# Antibody mutations at an acidic, tyrosine-bearing surface of RecX

The surface this antibody Fv covers on Shewanella regulatory protein RecX is made of two helical stretches and their adjoining loops. It mixes acidic side chains with tyrosine rings, offering both polar partners and places to pack.

Target sequence: MNHALASLARRDHSRNELKLKLLAKGHNALDIERVLDECEAKGYLNDSRYGASVVRSSVLKGHGAARARQAMIAKGLDKEVIQHNLEGCEVDWYAQARAKALKKFGATKPVDAKDRAKRIRYLAGQGFSFDEIAHALDFDPYDME

Starting Fv: VH: QVQLQESGPGLVKPSETLSLTCTVSGFSVSKGDWHWVRQAPGKGLEWLGVIDFEGTTNYNTPFTSRLTISVDTSKNQFSLKLSSVTAADTAVYYCARSVHRALEHWGQGTLVTVSS VL: EIVLTQSPDFQSVTPKEKVTITCRASQMALTILHWYQQKPDQSPKLLIKHATDLQSGIPSRFSGSGSGTDFTLTINSLEAEDAATYYCQQGRSHPWTFGQGTKLEIK

A model of the two together, with the target as the first chain:
């Protein structure tokens, strides 16, 4: 219990993230599950709340939904929590993609198809979908020629 | 340019199936998201549904049991079937293509009257 | 379902005046809100997409603003040819929805 509370006092955690910390400290697996259940019951541990904070952090980094999903996976959140947070978030991924493109490339249009492909690859690496990228770069995703 | 043209019977009897076709020119029907929108005389626009480039459909709630949207790639067309029609289904029917979740390209519209 | 409510339903306006039409969404539409113009016996025409993006061939007197739930279409210095019905539409979530429309007439 004391190690769980100490970790949570420093920052929020997913259930699985805290479980792995306590296992690494050598605690008994059954004792760990009991402590985690108690932390959830008291509201010290809440995977949905933690997922929302991970999405918020990804937005501040200028990332798209795919990068936010990967960040939540890396934090040990399960598929249903991740899907719920992405479906319920009020993040405008189209505006986010456009803001990221403006910051990286300025207001200039791609000079040719090679430059457009370079910009698409960059934004895809930031986690944006092709439709969001097409909006950000102002082209029809299905009429590129 | 992308061009859309609706076709089909202008008169349909109550309880029958309204069937319309949208012919796509200057663009492949397999590479777009295709919508039907209608407008009753003197009324506003009503979104009916969409079929996306993967063939997945989404219908407006009142139409989920009566509406079918499908694609015919060999004719470069997509179609609407609305079963069990009543006088309330009398409207101008538009086909449209969306880009970035906006309806950028519209057909000219075709009036369908439901009357005995 | 996101319900869009436009205001006003109808407005009679003098040429050269500034016209403002509002669209309020019942839920967050973010910036995924679009404006259309429809003249009698014609198809709707996209004017502005994603709240602020003026479409090619649309006069610069048209502009859009807003995000989230409150959106505005502005016509600076109205022309006689702008007499039409205007609709907002959200593309954030299915079903896609339109506002009830705003009819503009010339005095």
């Amino acid at each position: 219990m004391n190690h769980a509370l100490a970790s949570l006092a420093r920052r929020d955690h997913s259930r699985n993230e805290l479980k792995l910390k306590l296992l690494a400290k050598g605690h008994n697996a059954l004792d760990i599950e009991r402590v985690l259940d108690e932390c959830e019951a008291k509201g010290y541990l809440n995977d949905s709340r933690y997922g929302a904070s991970v999405v918020r952090s990804s937005v501040l980094k200028g990332h798209g939904a795919a990068r936010a999903r990967q960040a939540m996976i890396a934090k040990g959140l399960d598929k249903e929590v991740i899907q719920h947070n992405l479906e319920g978030c009020e993040v405008d991924w189209y505006a986010q993609a456009r803001a990221k493109a403006l910051k990286k490339f300025g207001a200039t249009k791609p000079v040719d198809a090679k430059d457009r492909a370079k910009r698409i690859r960059y934004l895809a690496g930031q986690g944006f979908s092709f439709d969001e990228i097409a909006h950000a770069l102002d082209f029809d995703p299905y009429d590129m020629e | 340019q992308v061009q859309l043209q609706e076709s089909g019977p202008g008169l349909v009897k109550p309880s029958e199936t309204l069937s319309l076709t949208c012919t796509v020119s200057g663009f492949s029907v397999s590479k777009g998201d295709w919508h039907w929108v209608r407008q009753a005389p003197g009324k506003g626009l009503e979104w009916l549904g969409v079929i996306d480039f993967e063939g997945t459909t989404n219908y407006n709630t009142p139409f989920t049991s009566r509406l079918t949207i499908s694609v015919d790639t060999s004719k470069n067309q997509f179609s609407l079937k609305l079963s069990s029609v009543t006088a309330a289904d009398t409207a101008v029917y538009y086909c449209a293509r969306s880009v970035h979740r906006a309806l950028e390209h519209w057909g000219q519209g075709t009036l369908v009257t439901v009357s005995s | 379902e996101i319900v869009l409510t436009q205001s006003p339903d109808f407005q009679s306006v003098t040429p050269k005046e500034k016209v403002t039409i509002t669209c309020r969404a019942s839920q967050m539409a973010l910036t995924i809100l679009h404006w259309y113009q429809q003249k009698p016996d014609q198809s709707p025409k996209l004017l502005i997409k994603h709240a602020t993006d003026l479409q090619s061939g649309i006069p610069s007197r048209f502009s859009g603003s807003g995000s989230g739930t409150d959106f505005t279409l502005t016509i600076n210095s109205l022309e006689a040819e702008d007499a039409a019905t205007y609709y907002c539409q959200q593309g954030r979530s299915h079903p896609w929805t339109f506002g009830q429309g705003t009819k503009l007439e010339i005095k």

Every structure and outcome here comes from computation, with nothing measured at the bench. Numbering runs sequentially along each chain rather than following an antibody scheme.

In the starting model, heavy-chain CDR-H3 meets target Tyr94, Ala134, His135 and Asp140, while light-chain CDR-L1 lies along target Glu90, Asp92 and Tyr94. Each trial is built on, and compared with, the best design so far: the incumbent.

## Trial 1: heavy-chain phenylalanine 53 to proline, light-chain aspartate 53 to glutamate

Predicted affinity for this variant goes down sharply. In the incumbent, heavy-chain Phe53 in CDR-H2 only grazes target Tyr142, and light-chain Asp53 in CDR-L2 forms a salt bridge with target Arg98. The variant cannot be placed reliably. Proline may distort its loop, or the longer glutamate may misplace the charge, but the two effects cannot be separated.

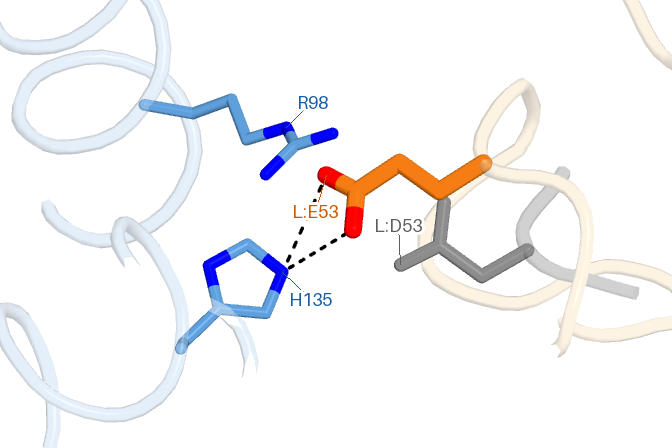
Light-chain aspartate 53 to glutamate near target Arg98 and His135, with the old side chain gray, the new one orange and target residues blue. In every panel, a dashed line is a polar contact in that particular model; the text goes by what most predictions agree on, which may be fewer bonds.

## Trial 2: light-chain threonine 31 to lysine and histidine 50 to asparagine

The computed call on this pair: far worse. Light-chain Thr31 hydrogen-bonds to target Asp92 through both backbone and side chain, while light-chain His50 rests against target Tyr94 and His135. No dependable binding arrangement emerges after the mutations. Lysine beside aspartate sounds attractive, but it may fit poorly where a short hydroxyl sat, and asparagine lacks histidine's ring.

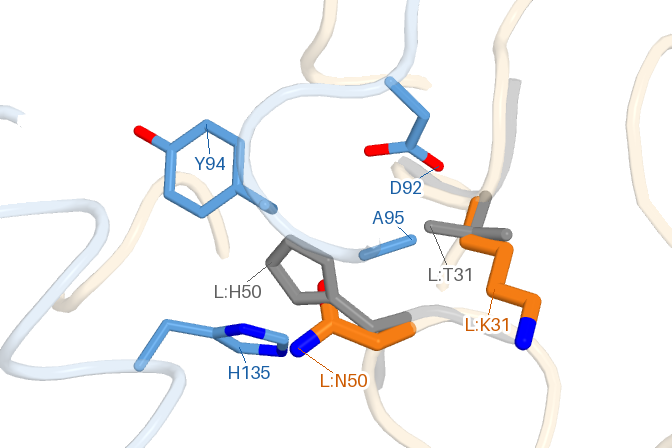
Light-chain threonine 31 to lysine and histidine 50 to asparagine, overlaid on the earlier pose, with target Asp92, Tyr94 and His135.

## Trial 3: heavy-chain histidine 100 to isoleucine

Taken on its own, this mutation appears to favor binding in the model. Heavy-chain His100 contacts target Ala134 and His135 and hydrogen-bonds to the backbone of target Phe139. Isoleucine gives up that bond, keeps the packing and extends it to target Tyr94 and Pro141. Light-chain Arg92 also loses its bond to the target Cys89 backbone. The broader nonpolar fit seems to outweigh these losses, and the mutation is carried forward.

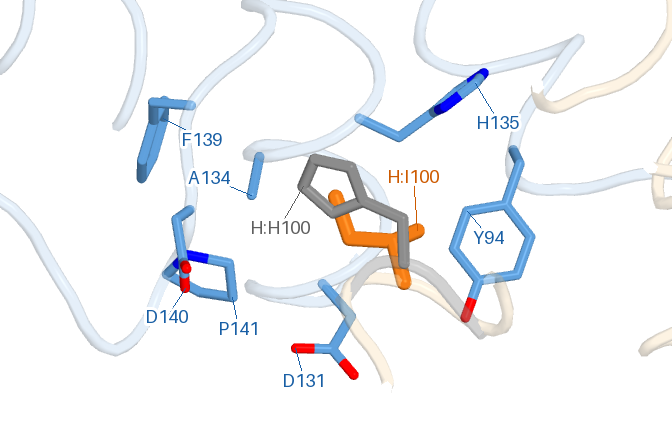
Heavy-chain histidine 100 to isoleucine among target Tyr94, Ala134, His135, Phe139 and Pro141.

## Trial 4: heavy-chain arginine 97 to asparagine

Predicted affinity for the asparagine variant drops steeply. Heavy-chain Arg97, at the base of CDR-H3, makes a salt bridge with target Asp140, which a short, neutral amide cannot reproduce. The variant has no trustworthy placement, suggesting that this incumbent depends on the arginine.

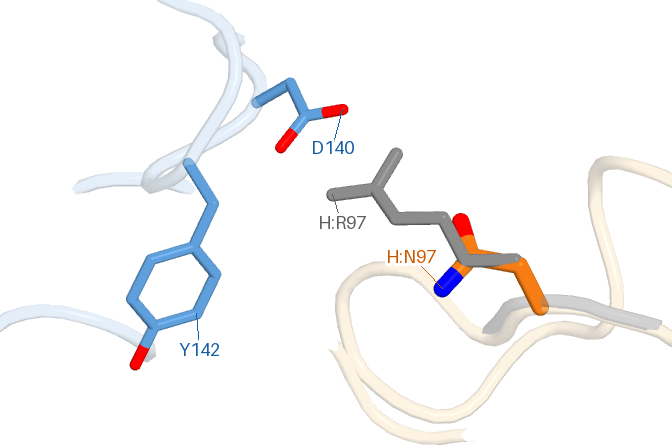
Heavy-chain arginine 97 to asparagine, overlaid on the earlier pose, with target Asp140 and Tyr142.

## Trial 5: heavy-chain glutamate 104 to leucine, light-chain serine 93 to lysine

For these two mutations, the predicted call is better. Neither position, in CDR-H3 and CDR-L3 respectively, touches RecX consistently before or after, so their own contacts do not explain it. Elsewhere, light-chain Lys49 gains a salt bridge with target Asp138. Both mutations make the Fv more positive, which may suit this acidic surface. Neither can be credited alone, and both join the incumbent.

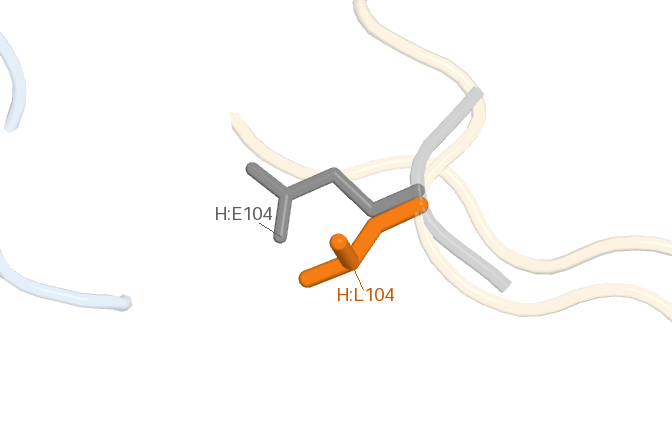
Heavy-chain glutamate 104 to leucine, with no target residue near enough to draw.

## Trial 6: heavy-chain valine 99 to lysine, light-chain leucine 30 to arginine

Taken together, these mutations are predicted to disfavor binding strongly. Heavy-chain Val99 lies against target Asp140, and light-chain Leu30 against target Glu90 and Asp92. With both replaced, the model finds no convincing complex. Acidic residues also have carbon surfaces to pack against, and long cationic side chains may spoil that fit despite their complementary charge.

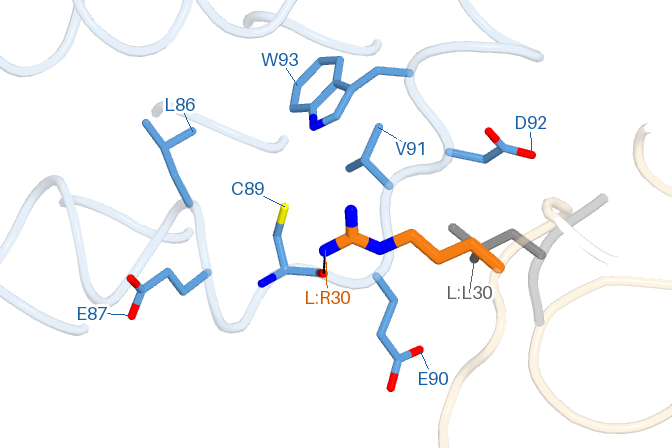
Light-chain leucine 30 to arginine beside target Glu87, Glu90, Asp92 and Trp93.

## Trial 7: light-chain leucine 30 to isoleucine

Predicted affinity for the isoleucine variant goes down. Light-chain Leu30 spans target Glu90 and Asp92, whereas isoleucine retains only the aspartate contact. The side chains are isomers, so shape is the likely cause: branching nearer the backbone seems to cover this target loop less well.

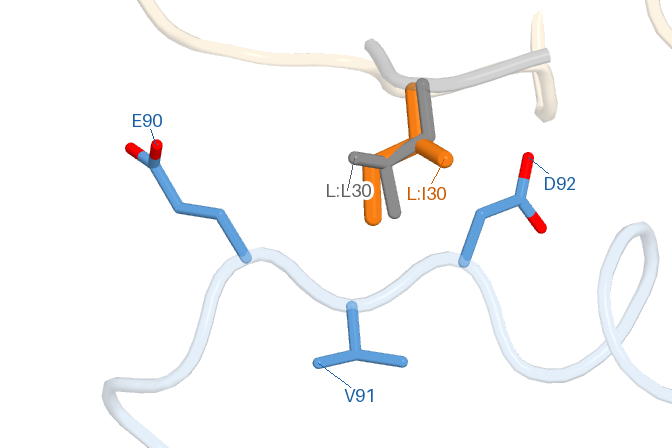
Light-chain leucine 30 to isoleucine with target Glu90, Val91 and Asp92.

## Trial 8: light-chain isoleucine 32 to valine

The computed call on valine: worse. Light-chain Ile32 leans on target Tyr94, while valine, one carbon smaller, makes no lasting contact. That tyrosine also loses its hydrogen bond with heavy-chain Arg101 and its packing with light-chain His50. The extra carbon apparently helps hold together a cluster involving both chains.

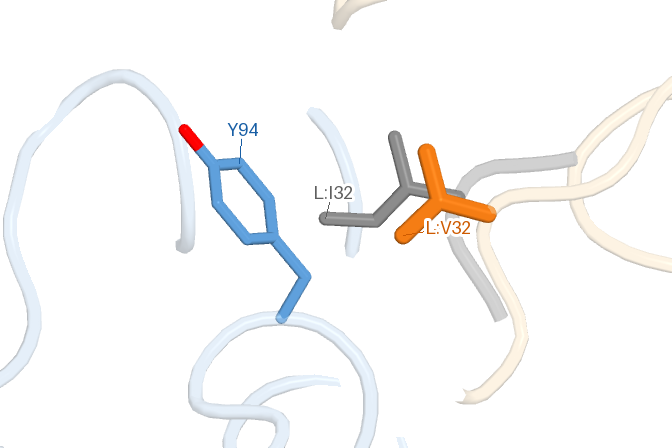
Light-chain isoleucine 32 to valine beside target Tyr94.

## Trial 9: light-chain methionine 28 to isoleucine

On its own, this mutation appears binding-neutral in the prediction. Either side chain sits against target Glu90, and light-chain Leu30 picks up a contact with target Val91 without evident benefit. This spot seems less particular about shape than its CDR-L1 neighbors. The incumbent keeps methionine.

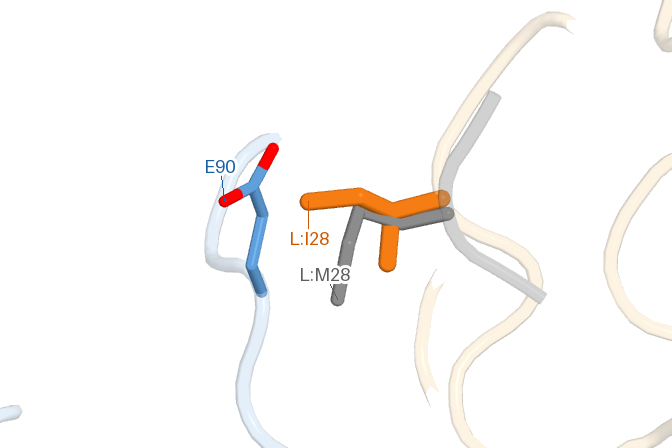
Light-chain methionine 28 to isoleucine beside target Glu90.

## Trial 10: heavy-chain arginine 97 to asparagine

Predicted affinity for the asparagine variant goes up on the current incumbent. The salt bridge to target Asp140 gives way to packing between heavy-chain Asn97 and target Tyr142. That tyrosine also gains backbone hydrogen bonds from heavy-chain Asp33 and Ser98, plus contact with heavy-chain Trp34. Meanwhile, heavy-chain Phe27 releases target Asp143 and heavy-chain Val99 releases target Asp140. The smaller residue plausibly makes room for the ring between CDR-H1 and CDR-H3.

The same mutation fares far worse in trial 4, and the backgrounds differ only by heavy-chain Leu104 and light-chain Lys93. One or both apparently make the arginine dispensable. Asparagine is carried forward.

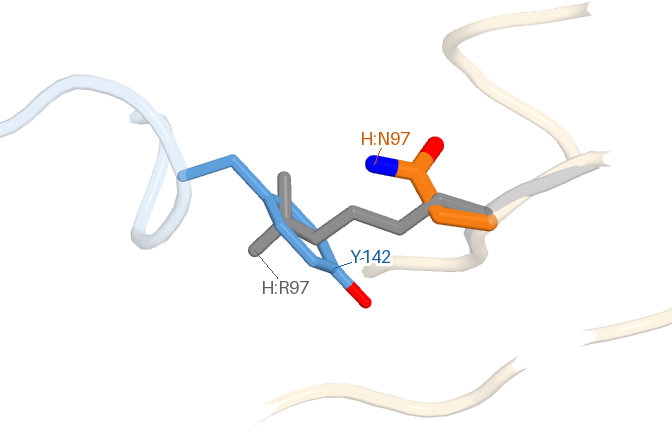
Heavy-chain arginine 97 to asparagine at target Tyr142, with the old binder overlaid on the new pose.

## Trial 11: heavy-chain asparagine 97 to serine

The predicted call on serine: no real difference. Like asparagine, it touches target Tyr142. Heavy-chain Leu104 now contacts target Asp140, and heavy-chain His105 hydrogen-bonds to that aspartate and meets target Tyr142, while light-chain Met28 leaves target Glu90. Either small polar residue seems to accommodate the ring. The incumbent retains asparagine.

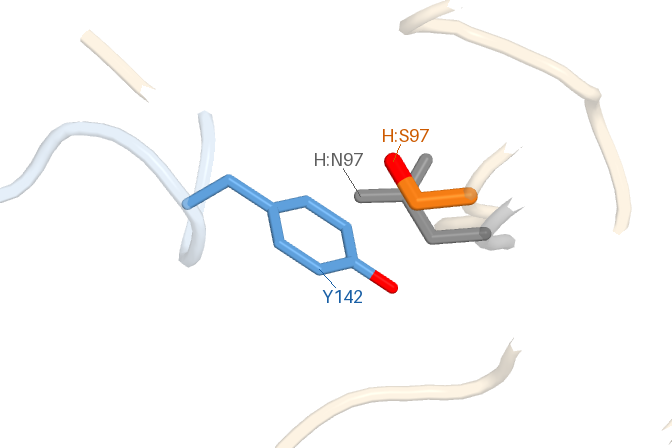
Heavy-chain asparagine 97 to serine beside target Tyr142.

## Trial 12: heavy-chain phenylalanine 27 to isoleucine and histidine 105 to tyrosine

As a pair, these mutations appear to disfavor modelled binding. Heavy-chain position 27 keeps its contact with target Tyr142. Heavy-chain His105 only brushes target Asp140 and Tyr142, whereas its replacement hydrogen-bonds to the aspartate. However, target Tyr142 loses its interactions with heavy-chain Asp33, Trp34 and Asn97, probably costing more than the new bond supplies. Either mutation could be responsible.

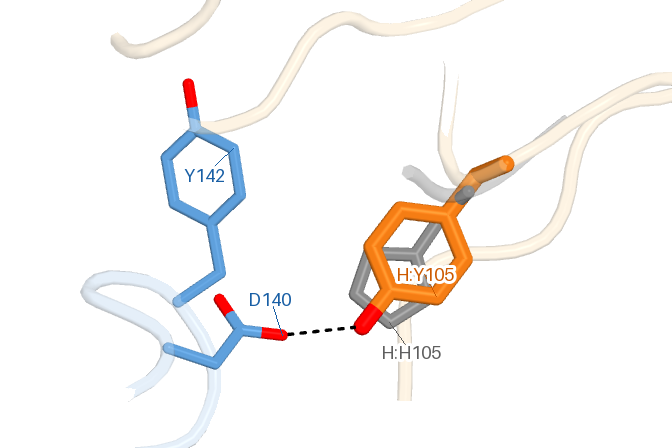
Heavy-chain histidine 105 to tyrosine with target Asp140 and Tyr142.

## Trial 13: heavy-chain isoleucine 100 to leucine

Predicted affinity for the leucine variant falls a long way. In the incumbent, heavy-chain Ile100 nestles against target Tyr94, Ala134 and His135 and makes a backbone hydrogen bond to target Asp131. Leucine contacts target Asp131, His135 and Pro141, missing the tyrosine, the alanine and the bond. Light-chain Thr31 gains packing with target Asp92, but heavy-chain Asp33, Trp34 and Asn97 lose their hold on target Tyr142. Hydrophobicity alone seems insufficient: of the residues tried here, only isoleucine reaches target Tyr94.

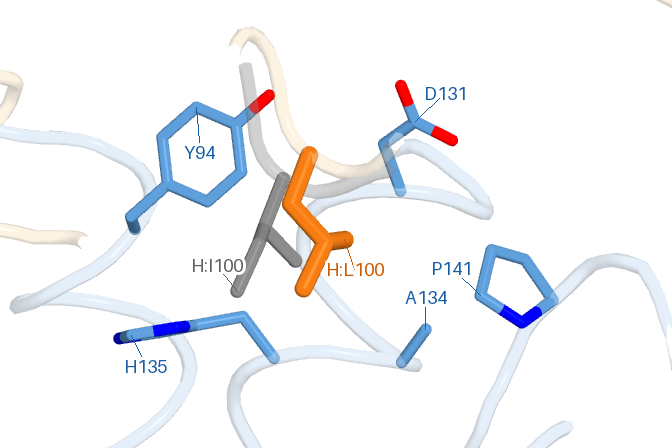
Heavy-chain isoleucine 100 to leucine among target Tyr94, Asp131, Ala134, His135 and Pro141.

## Trial 14: heavy-chain arginine 101 to glutamate

The computed call on this charge reversal: far worse. Heavy-chain Arg101 both lies against and hydrogen-bonds to target Tyr94. With glutamate, the Fv shifts and the new residue meets target Ile120. Heavy-chain Trp34 and Ser98 lose their interactions with target Tyr142, and heavy-chain Ile100 loses its bond to target Asp131. Losing the tyrosine contact and adding negative charge near an acidic surface may both contribute.

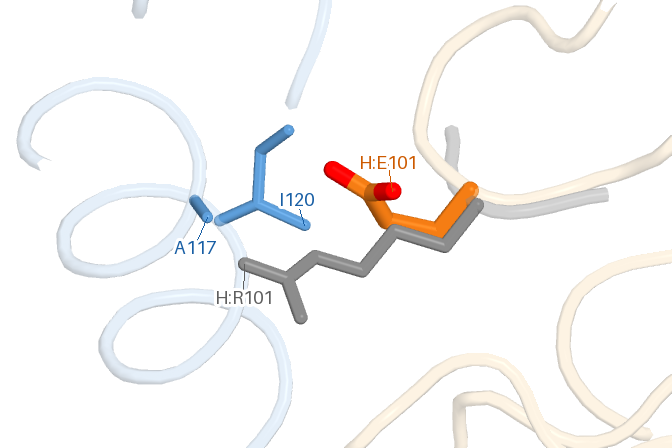
Heavy-chain arginine 101 to glutamate near target Ala117 and Ile120, with the old binder overlaid on the new pose.

## Trial 15: heavy-chain glycine 32 to isoleucine

By itself, this mutation is predicted to disfavor binding. Heavy-chain Gly32 in CDR-H1 scarcely reaches target Tyr142. Isoleucine contacts it directly, and heavy-chain Ile100 gains packing with target Asp131. Yet the tyrosine loses its interactions with heavy-chain Asp33, Trp34 and Asn97, suggesting that the added bulk keeps the ring from seating properly.

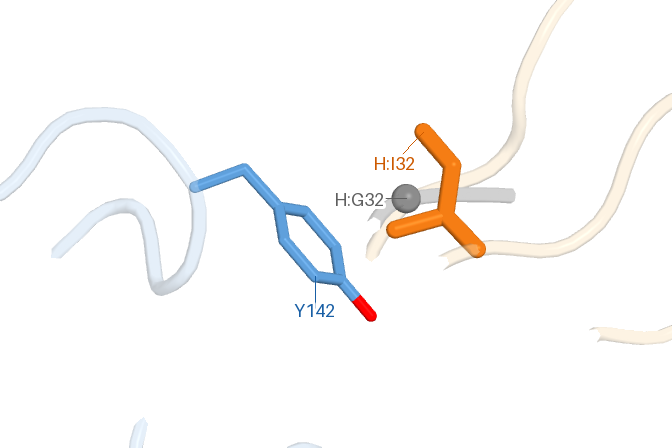
Heavy-chain glycine 32 to isoleucine beside target Tyr142.

## The resulting Fv

The best design overall is the trial 10 variant. It carries heavy-chain arginine 97 to asparagine, histidine 100 to isoleucine and glutamate 104 to leucine, together with light-chain serine 93 to lysine. Its predicted binding is far better than that of the start, with moderate confidence in the modelled interface.

Final Fv: VH: QVQLQESGPGLVKPSETLSLTCTVSGFSVSKGDWHWVRQAPGKGLEWLGVIDFEGTTNYNTPFTSRLTISVDTSKNQFSLKLSSVTAADTAVYYCANSVIRALLHWGQGTLVTVSS VL: EIVLTQSPDFQSVTPKEKVTITCRASQMALTILHWYQQKPDQSPKLLIKHATDLQSGIPSRFSGSGSGTDFTLTINSLEAEDAATYYCQQGRKHPWTFGQGTKLEIK

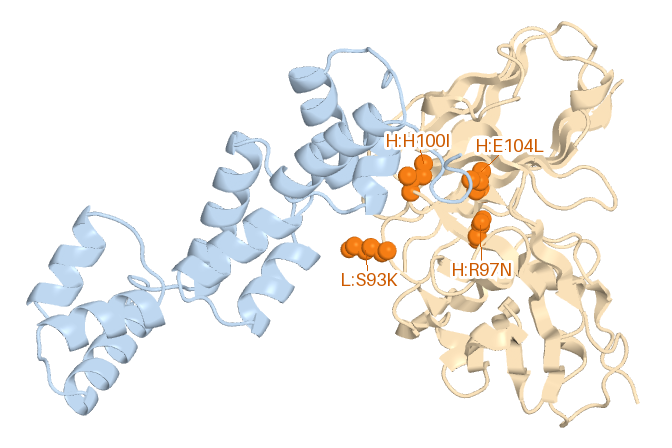
The whole final complex, with RecX pale blue, the Fv pale orange and side chains that differ from the start as orange spheres.

## What this RecX surface wants

The predictions favor a binder organized around two target tyrosines. At target Tyr94, they prefer isoleucine at heavy-chain 100 and light-chain 32, with arginine at heavy-chain 101 for packing and hydrogen bonding. At target Tyr142, they favor leaving room beside heavy-chain Trp34: glycine at heavy-chain 32 and asparagine or serine at heavy-chain 97. The benefit of a small residue at 97 appears only with heavy-chain Leu104 and light-chain Lys93 present.

Along target Glu90 and Asp92, the models prefer leucine at light-chain 30 and accept methionine or isoleucine at light-chain 28. The favored design also keeps light-chain Thr31 hydrogen-bonded to target Asp92, and pairs light-chain Lys49 and Asp53 with target Asp138 and Arg98 respectively, though no trial isolates these contacts.

The predictions argue against an acid at heavy-chain 101, crowding target Tyr142, and treating similar aliphatic residues as interchangeable around target Tyr94. They also caution against replacing snug nonpolar contacts with cations simply because the target is acidic.